A tyrosine on a strand near the start of the chain is the landmark of this site, with a glutamine, an arginine and the face of a helix close by. The target is an anti-sigma factor antagonist from Planctomycetota, and the binder is a nanobody.

Target sequence: MKIESQKYNDVMVLRLQGDFTGETLKSLEDETSNAFAAKVSGIVLDMNKVVFMDSQALEYMVDLTEQCRENTRQLKLAGLDETCTKILELTGLLPQFDTYTELTEAVKSFA

Starting nanobody: QVQLQESGGGLVQAGGSLRLSCAASGNDEKIESWGWYRQAPGKEREFVAAILEDGSIVYADSVKGRFTISRDNAKNTVYLQMNSLKPEDTAVYYCASLFEGYWGQGTQVTVSS

Here is the predicted structure of the unmutated complex.
Amino acid sequence: MKIESQKYNDVMVLRLQGDFTGETLKSLEDETSNAFAAKVSGIVLDMNKVVFMDSQALEYMVDLTEQCRENTRQLKLAGLDETCTKILELTGLLPQFDTYTELTEAVKSFA
Amino acid sequence: QVQLQESGGGLVQAGGSLRLSCAASGNDEKIESWGWYRQAPGKEREFVAAILEDGSIVYADSVKGRFTISRDNAKNTVYLQMNSLKPEDTAVYYCASLFEGYWGQGTQVTVSS
Repeated sequence: MKIESQKYNDVMVLRLQGDFTGETLKSLEDETSNAFAAKVSGIVLDMNKVVFMDSQALEYMVDLTEQCRENTRQLKLAGLDETCTKILELTGLLPQFDTYTELTEAVKSFA
Repeated sequence: QVQLQESGGGLVQAGGSLRLSCAASGNDEKIESWGWYRQAPGKEREFVAAILEDGSIVYADSVKGRFTISRDNAKNTVYLQMNSLKPEDTAVYYCASLFEGYWGQGTQVTVSS
């Protein structure tokens, strides 16, 4: 999985590309650790170019949400397609995430 | 492919002003959201200012009140007016298309005390 990081003011935007799975999430763990070290106020995961996501990726996102809450930071998701959104609804996980259709909407929500 | 090119950098005394420009070329696609970033030697690239497609603007705290971002959509160009420059503003300045992965090559700004 490739990740591009870009700050928007004090928010770290992580743009994910490829497979988001338990086998490929190490690079995301590294980038989120860097964001915490940089003391950003929030993280946005842009998932617009994520082609596949497994249950371990969902578990990681839940854990990351908890870490953000414990450190008074926000986690927001952008670019989820209809299928991924529906999976989150059916698993009961959707209320745990702030989700946005467009990345621009997610970054503006911090202002 | 879109190419971004910064211009307007240079050497200026503290308290002075510079105006940076960045023009996009290549495709006929328009850049809708723009960012300015800077990188001092030995430091990570940091956010300076952004202007979004709807005209919303944000500045880093370190430049608020001194820097002004603007754009000319007809020319596919973004600007950064930098006033009251400080030695701490010395860096290579980069323009970017926000979230599309296009970056300029950078222009040096040096502020002497």

Residues are numbered sequentially along each chain, not by an antibody scheme. Every structure and outcome here is a computed prediction, with no laboratory measurement behind it.

At the outset, the target's Tyr8 is surrounded by the binder's Ala50, Leu52 and Val58 from CDR2, Leu98 and Phe99 from CDR3, and Phe47 from the framework. The binder's Asp54 pairs with the target's Lys108. Every replacement is made in the binder, on the best design so far, called the incumbent.

Problem: What happens when Phe99Trp puts a larger aromatic ring in CDR3?

Solution: The calculation strongly disfavors it, and the starting design remains the incumbent. Phe99 lies against the target's Tyr8, Val13, Leu103 and Val107, while its backbone hydrogen-bonds to Gln6 and Arg15. With tryptophan, no reliable complex is predicted. This hydrophobic patch between strand and helix may not accommodate the shape of an indole.

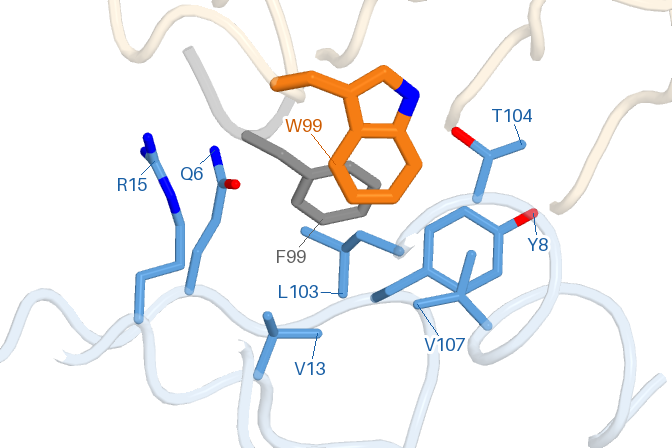
Phe99Trp overlaid on the incumbent's pose near the target's Tyr8, Val13, Leu103 and Val107, with the old side chain gray, the new one orange and target residues blue. The close-ups each come from a single predicted structure, whose polar contacts are dashed; the text follows the consensus of the predictions, so the two can differ.

Problem: How does Ser97Thr, which adds a methyl group in CDR3, fare?

Solution: It is favored and becomes the incumbent. Ser97 only grazes the target's Gln6, whereas Thr97 makes a backbone hydrogen bond to it, and the binder's Phe99 now also rests against the target's Arg15. Threonine's branched side chain suits an extended backbone, so it may help by steadying the base of the loop.

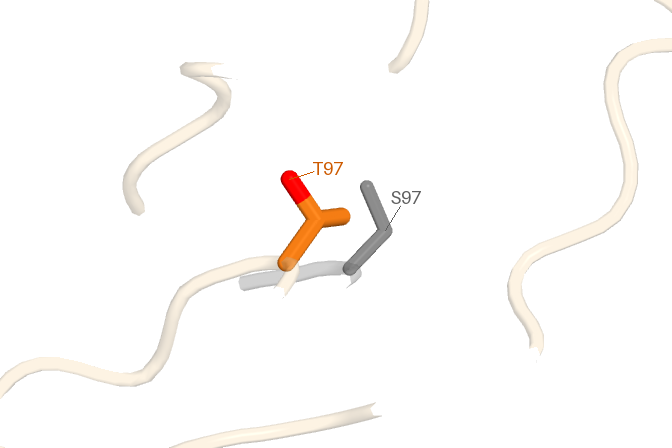
Ser97Thr in close-up, with no target residue near enough to be drawn.

Problem: What does Phe99Leu, trading the ring for a branched hydrocarbon, do?

Solution: This design is heavily disfavored, so Phe99 stays. The ring touches the target's Gln6, Tyr8, Val13, Arg15, Leu103 and Val107, but with leucine the model cannot place the binder with confidence. Since a larger side chain also loses, the patch probably selects for shape as well as hydrophobicity.

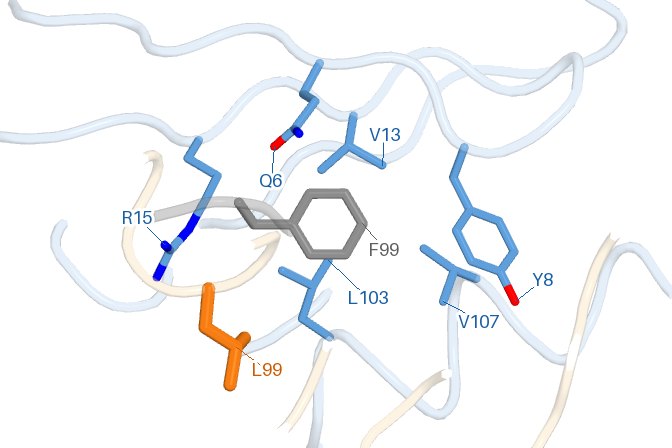
Phe99Leu overlaid on the incumbent's pose, among the target's Tyr8, Val13, Arg15, Leu103 and Val107.

Problem: Next door, how does Leu98Met compare with the incumbent?

Solution: The calculation favors it, and Met98 is carried forward with Thr97. Leu98 leans on the target's Tyr8, and methionine keeps that contact while extending to Gln6. Its longer, unbranched chain plausibly lies along the strand more easily.

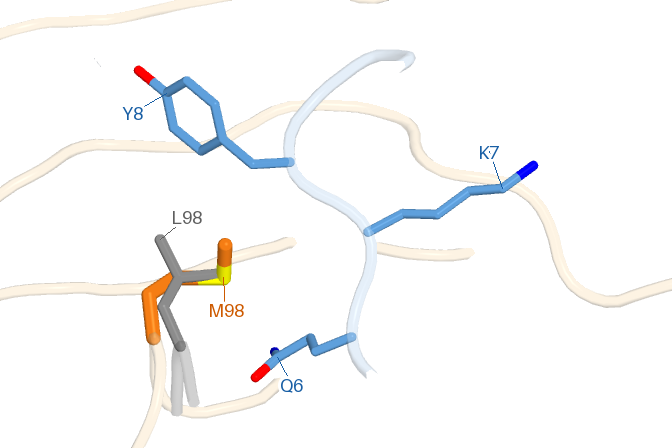
Leu98Met beside the target's Gln6, Lys7 and Tyr8.

Problem: What follows from shortening a CDR2 side chain with Val58Ala?

Solution: The calculation shows no real preference, and the incumbent keeps Val58. Valine meets the target's Tyr8 and Asn9, while alanine retains only Tyr8. The binder's Asp54 also ends up near the target's Glu105, a like charge. The contact with Asn9 from this position appears to be dispensable.

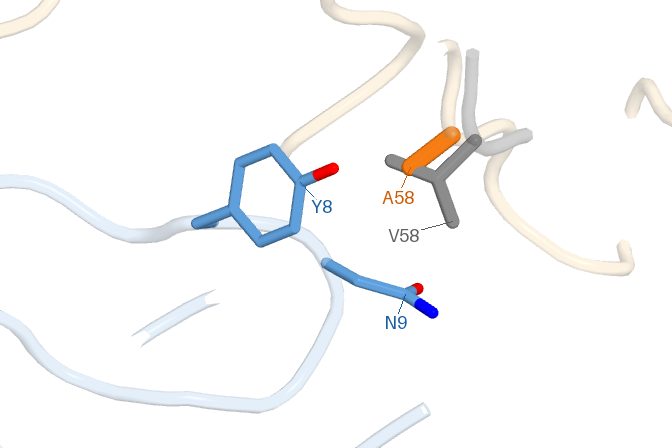
Val58Ala next to the target's Tyr8 and Asn9.

Problem: Ser56Gly removes a small polar side chain from CDR2. What is the effect?

Solution: It is disfavored by a wide margin and is dropped. Ser56 merely brushes the target's Lys108, yet the glycine design has no dependable predicted pose. So faint a contact does not explain the result. Serine may instead help shape the turn that presents the binder's Asp54.

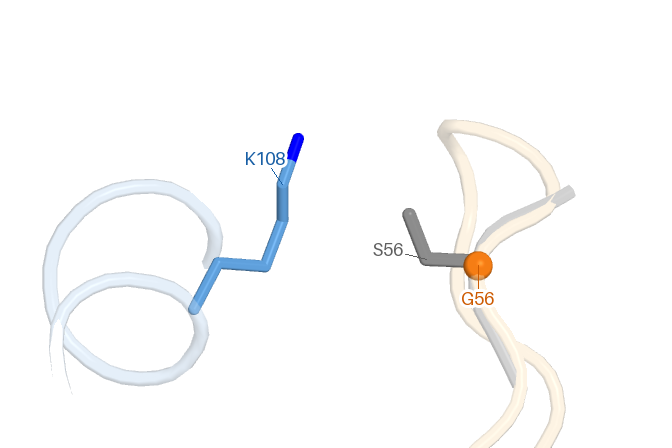
Ser56Gly overlaid on the incumbent's pose, near the target's Lys108.

Problem: How does methionine do at the next position along from Met98, in Phe99Met?

Solution: The replacement is strongly disfavored and is not kept. In the incumbent, Phe99 spans the target's strands and helix, from Gln6 and Tyr8 to Leu103 and Val107, with a backbone hydrogen bond to Arg15. Methionine leaves the binder's placement uncertain. A flexible chain seems unable to substitute for the flat, rigid ring.

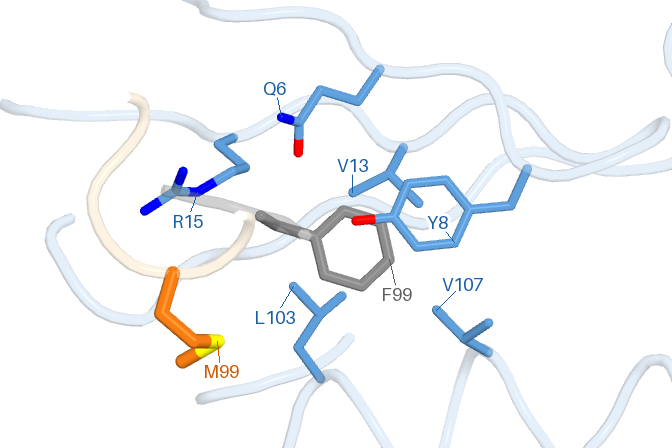
Phe99Met with the target's Tyr8, Val13, Arg15, Leu103 and Val107.

Problem: What comes of making Asp54Glu and Phe99Gln together?

Solution: The pair is heavily disfavored, and neither is adopted. The incumbent has the Asp54 salt bridge to the target's Lys108 and the Phe99 ring on the hydrophobic patch, whereas this design yields no convincing complex. Glutamate keeps the charge with a longer reach, and glutamine brings a polar amide to a greasy surface. The earlier results at 99 make glutamine a likely culprit, but the effects cannot be separated.

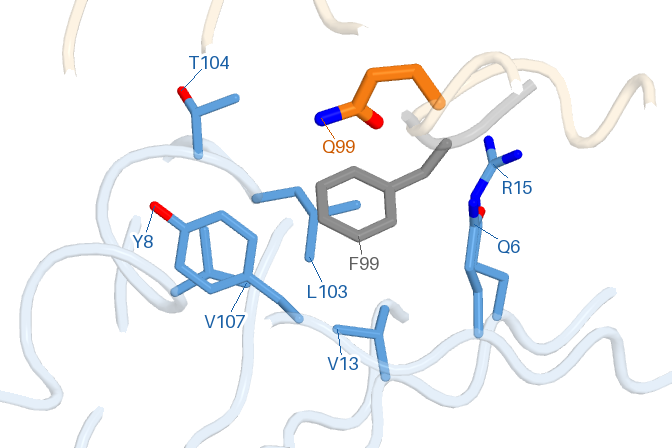
Phe99Gln overlaid on the incumbent's pose, near the target's Tyr8, Val13, Leu103 and Val107.

Problem: Leu52Asn swaps a hydrocarbon for an amide of similar size. How is it judged?

Solution: The calculation disfavors it sharply, so leucine remains. Leu52 sits against the target's Tyr8 and Lys108, and with asparagine the model finds no trustworthy arrangement. A tyrosine ring and the hydrocarbon stem of a lysine probably suit a nonpolar neighbor better than an amide that needs hydrogen-bond partners.

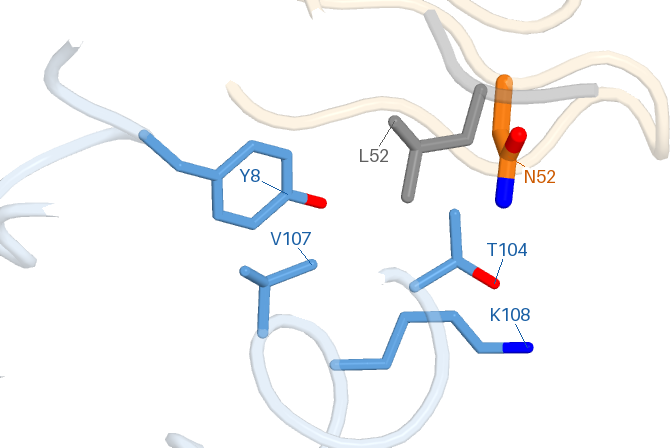
Leu52Asn overlaid on the incumbent's pose, by the target's Tyr8, Thr104, Val107 and Lys108.

Problem: What happens when Asp54Asn keeps the shape of a side chain but removes its charge?

Solution: This design is strongly disfavored and is set aside. Asp54 forms a salt bridge with the target's Lys108, which a neutral amide cannot do, and the predicted complex becomes unreliable. Because the two side chains are so alike in size, the negative charge is probably what matters.

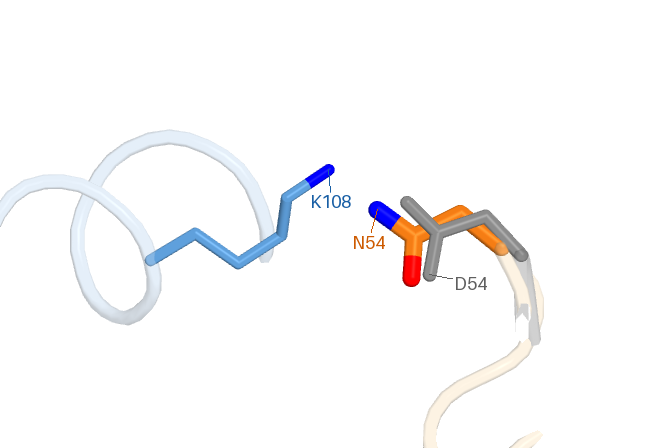
Asp54Asn overlaid on the incumbent's pose, opposite the target's Lys108.

Problem: How does CDR2 respond to Leu52Gly combined with Asp54Gly?

Solution: The combination is disfavored by a large margin, leaving the incumbent unchanged. Glycines can supply neither the leucine's contact with the target's Tyr8 and Lys108 nor the aspartate's salt bridge, and no pose is predicted with assurance. The loop may also become floppier. The loss agrees with the single replacements at these positions, though it cannot be divided between them.

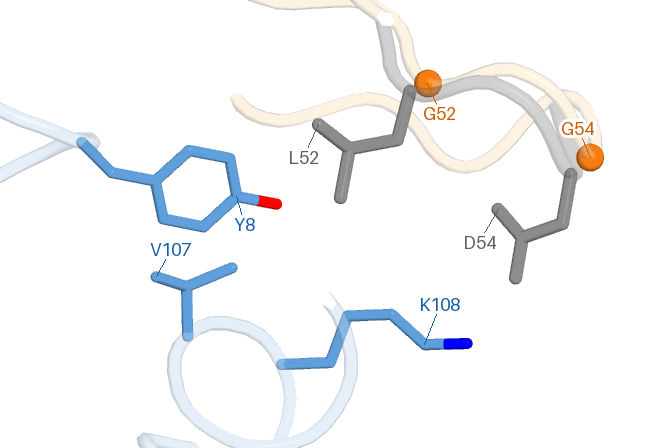
Leu52Gly and Asp54Gly overlaid on the incumbent's pose, with the target's Tyr8, Val107 and Lys108.

Problem: What is the result of pairing Val58Leu with Met98His?

Solution: The calculation heavily disfavors the pair, and both are discarded. Val58 touches the target's Tyr8 and Asn9, and Met98 touches Gln6 and Tyr8, but the new design has no well-defined placement. Leucine could crowd the tyrosine, or the stiffer, more polar histidine could fit it poorly. Neither is tested alone.

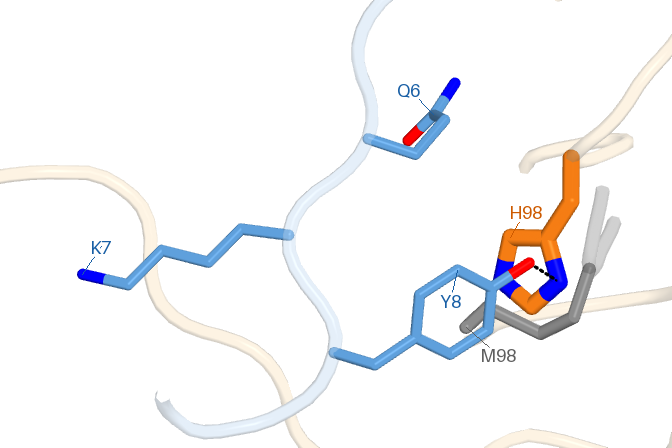
Met98His alongside the target's Gln6, Lys7 and Tyr8.

Problem: Ser56Gln places a longer polar side chain in CDR2. How does it fare?

Solution: It is strongly disfavored, and serine is retained. Gln56 skims the target's Lys108, as serine does, and also grazes Tyr8. The larger changes are in the binder's CDR3: Met98 loses the target's Gln6, while Phe99 loses Gln6 and Tyr8 and picks up Thr104. That suggests a shift away from the strand. With glycine also losing here, serine may suit the local geometry in a way its own contacts do not reveal.

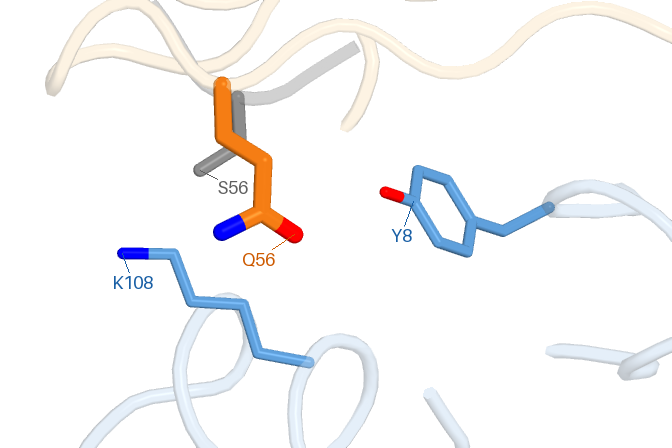
Ser56Gln near the target's Tyr8 and Lys108.

Problem: Ala50Val and Phe99Tyr each add a little bulk. What do they do together?

Solution: They are sharply disfavored, and the incumbent stands. Ala50 lies against the target's Tyr8 and Phe99 covers the hydrophobic patch, but the altered binder cannot be positioned reliably. Valine may be too big beside Tyr8, or the new hydroxyl may be unwelcome near Val13 and Leu103. Either replacement could be responsible.

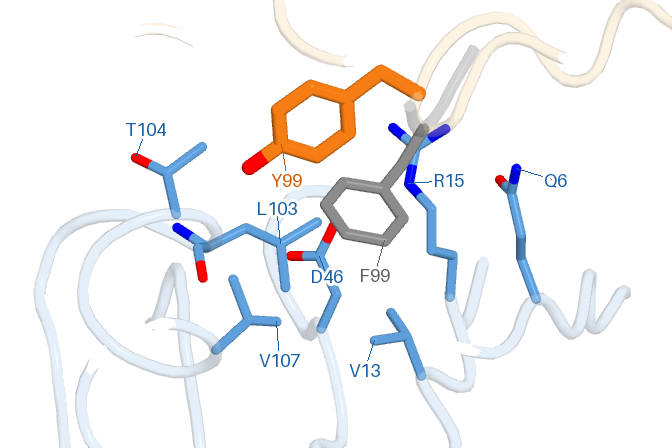
Phe99Tyr overlaid on the incumbent's pose, with the target's Val13, Arg15, Asp46, Leu103 and Val107.

Problem: What does Asp54Thr, offering a hydroxyl in place of a carboxylate, bring?

Solution: The calculation disfavors it strongly, so Asp54 stays. Threonine cannot reproduce the salt bridge to the target's Lys108, and the model settles on no credible complex. As with asparagine, polarity without charge appears to be insufficient.

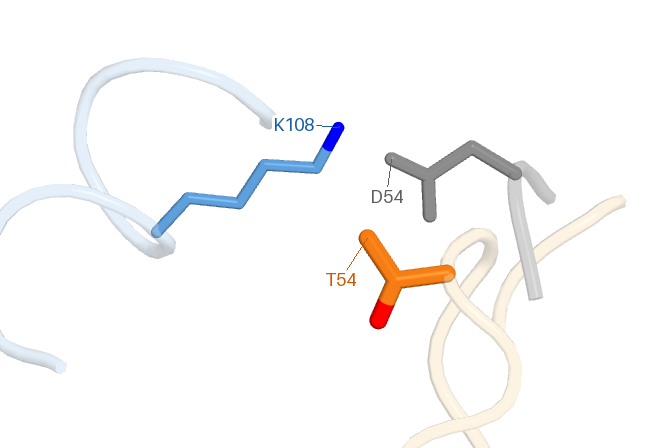
Asp54Thr overlaid on the incumbent's pose, facing the target's Lys108.

Problem: How do Tyr59His in CDR2 and Glu100Leu in CDR3 perform together?

Solution: The pair is favored and gives the new incumbent. Before and after, position 59 makes only glancing contact with the target's Asn9, as does position 100 with Arg15. The binder's Phe99 trades its packing against the target's Gln6 for a backbone hydrogen bond to it. A small adjustment of CDR3 may contribute, but the contacts do not clearly explain the gain, and neither replacement can be credited alone.

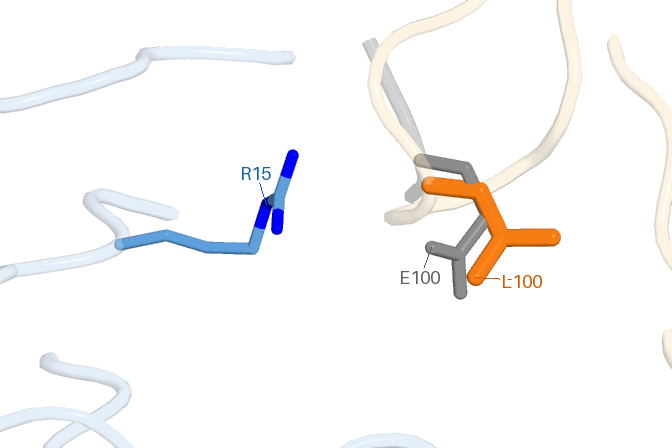
Glu100Leu beside the target's Arg15.

This design is the best overall. It carries Tyr59His, Ser97Thr, Leu98Met and Glu100Leu, is strongly favored over the start, and has a confidently predicted interface.

Final nanobody: QVQLQESGGGLVQAGGSLRLSCAASGNDEKIESWGWYRQAPGKEREFVAAILEDGSIVHADSVKGRFTISRDNAKNTVYLQMNSLKPEDTAVYYCATMFLGYWGQGTQVTVSS

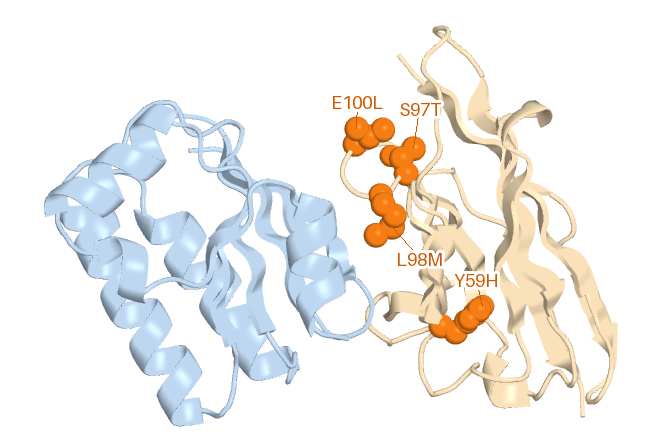
The whole final complex, with the target pale blue, the binder pale orange and the side chains that differ from the start as orange spheres.

For this target, the predictions favor a mostly nonpolar enclosure around Tyr8, built from the binder's Phe47, Ala50, Leu52, Val58, Met98 and Phe99. Phenylalanine is the preferred side chain at 99, where it also covers the target's Val13, Leu103 and Val107. Position 52 suits leucine, 98 does better with methionine than leucine, and 58 tolerates alanine. The target's Lys108 is best met by a negative charge, supplied by the binder's Asp54.

Along the strand, the favored design hydrogen-bonds to the target's Gln6 through Tyr37 and the backbones of Thr97 and Phe99, with Trp103 lying against the same glutamine. Tyr37 also bonds to the backbone of the target's Lys7, and the Phe99 backbone to Arg15. His59 and Leu100 are supported only as a pair. The predictions argue against tryptophan or aliphatic side chains at 99, a polar amide at 52, a neutral residue at 54, and glycine or glutamine in place of Ser56, however light that serine's contact looks.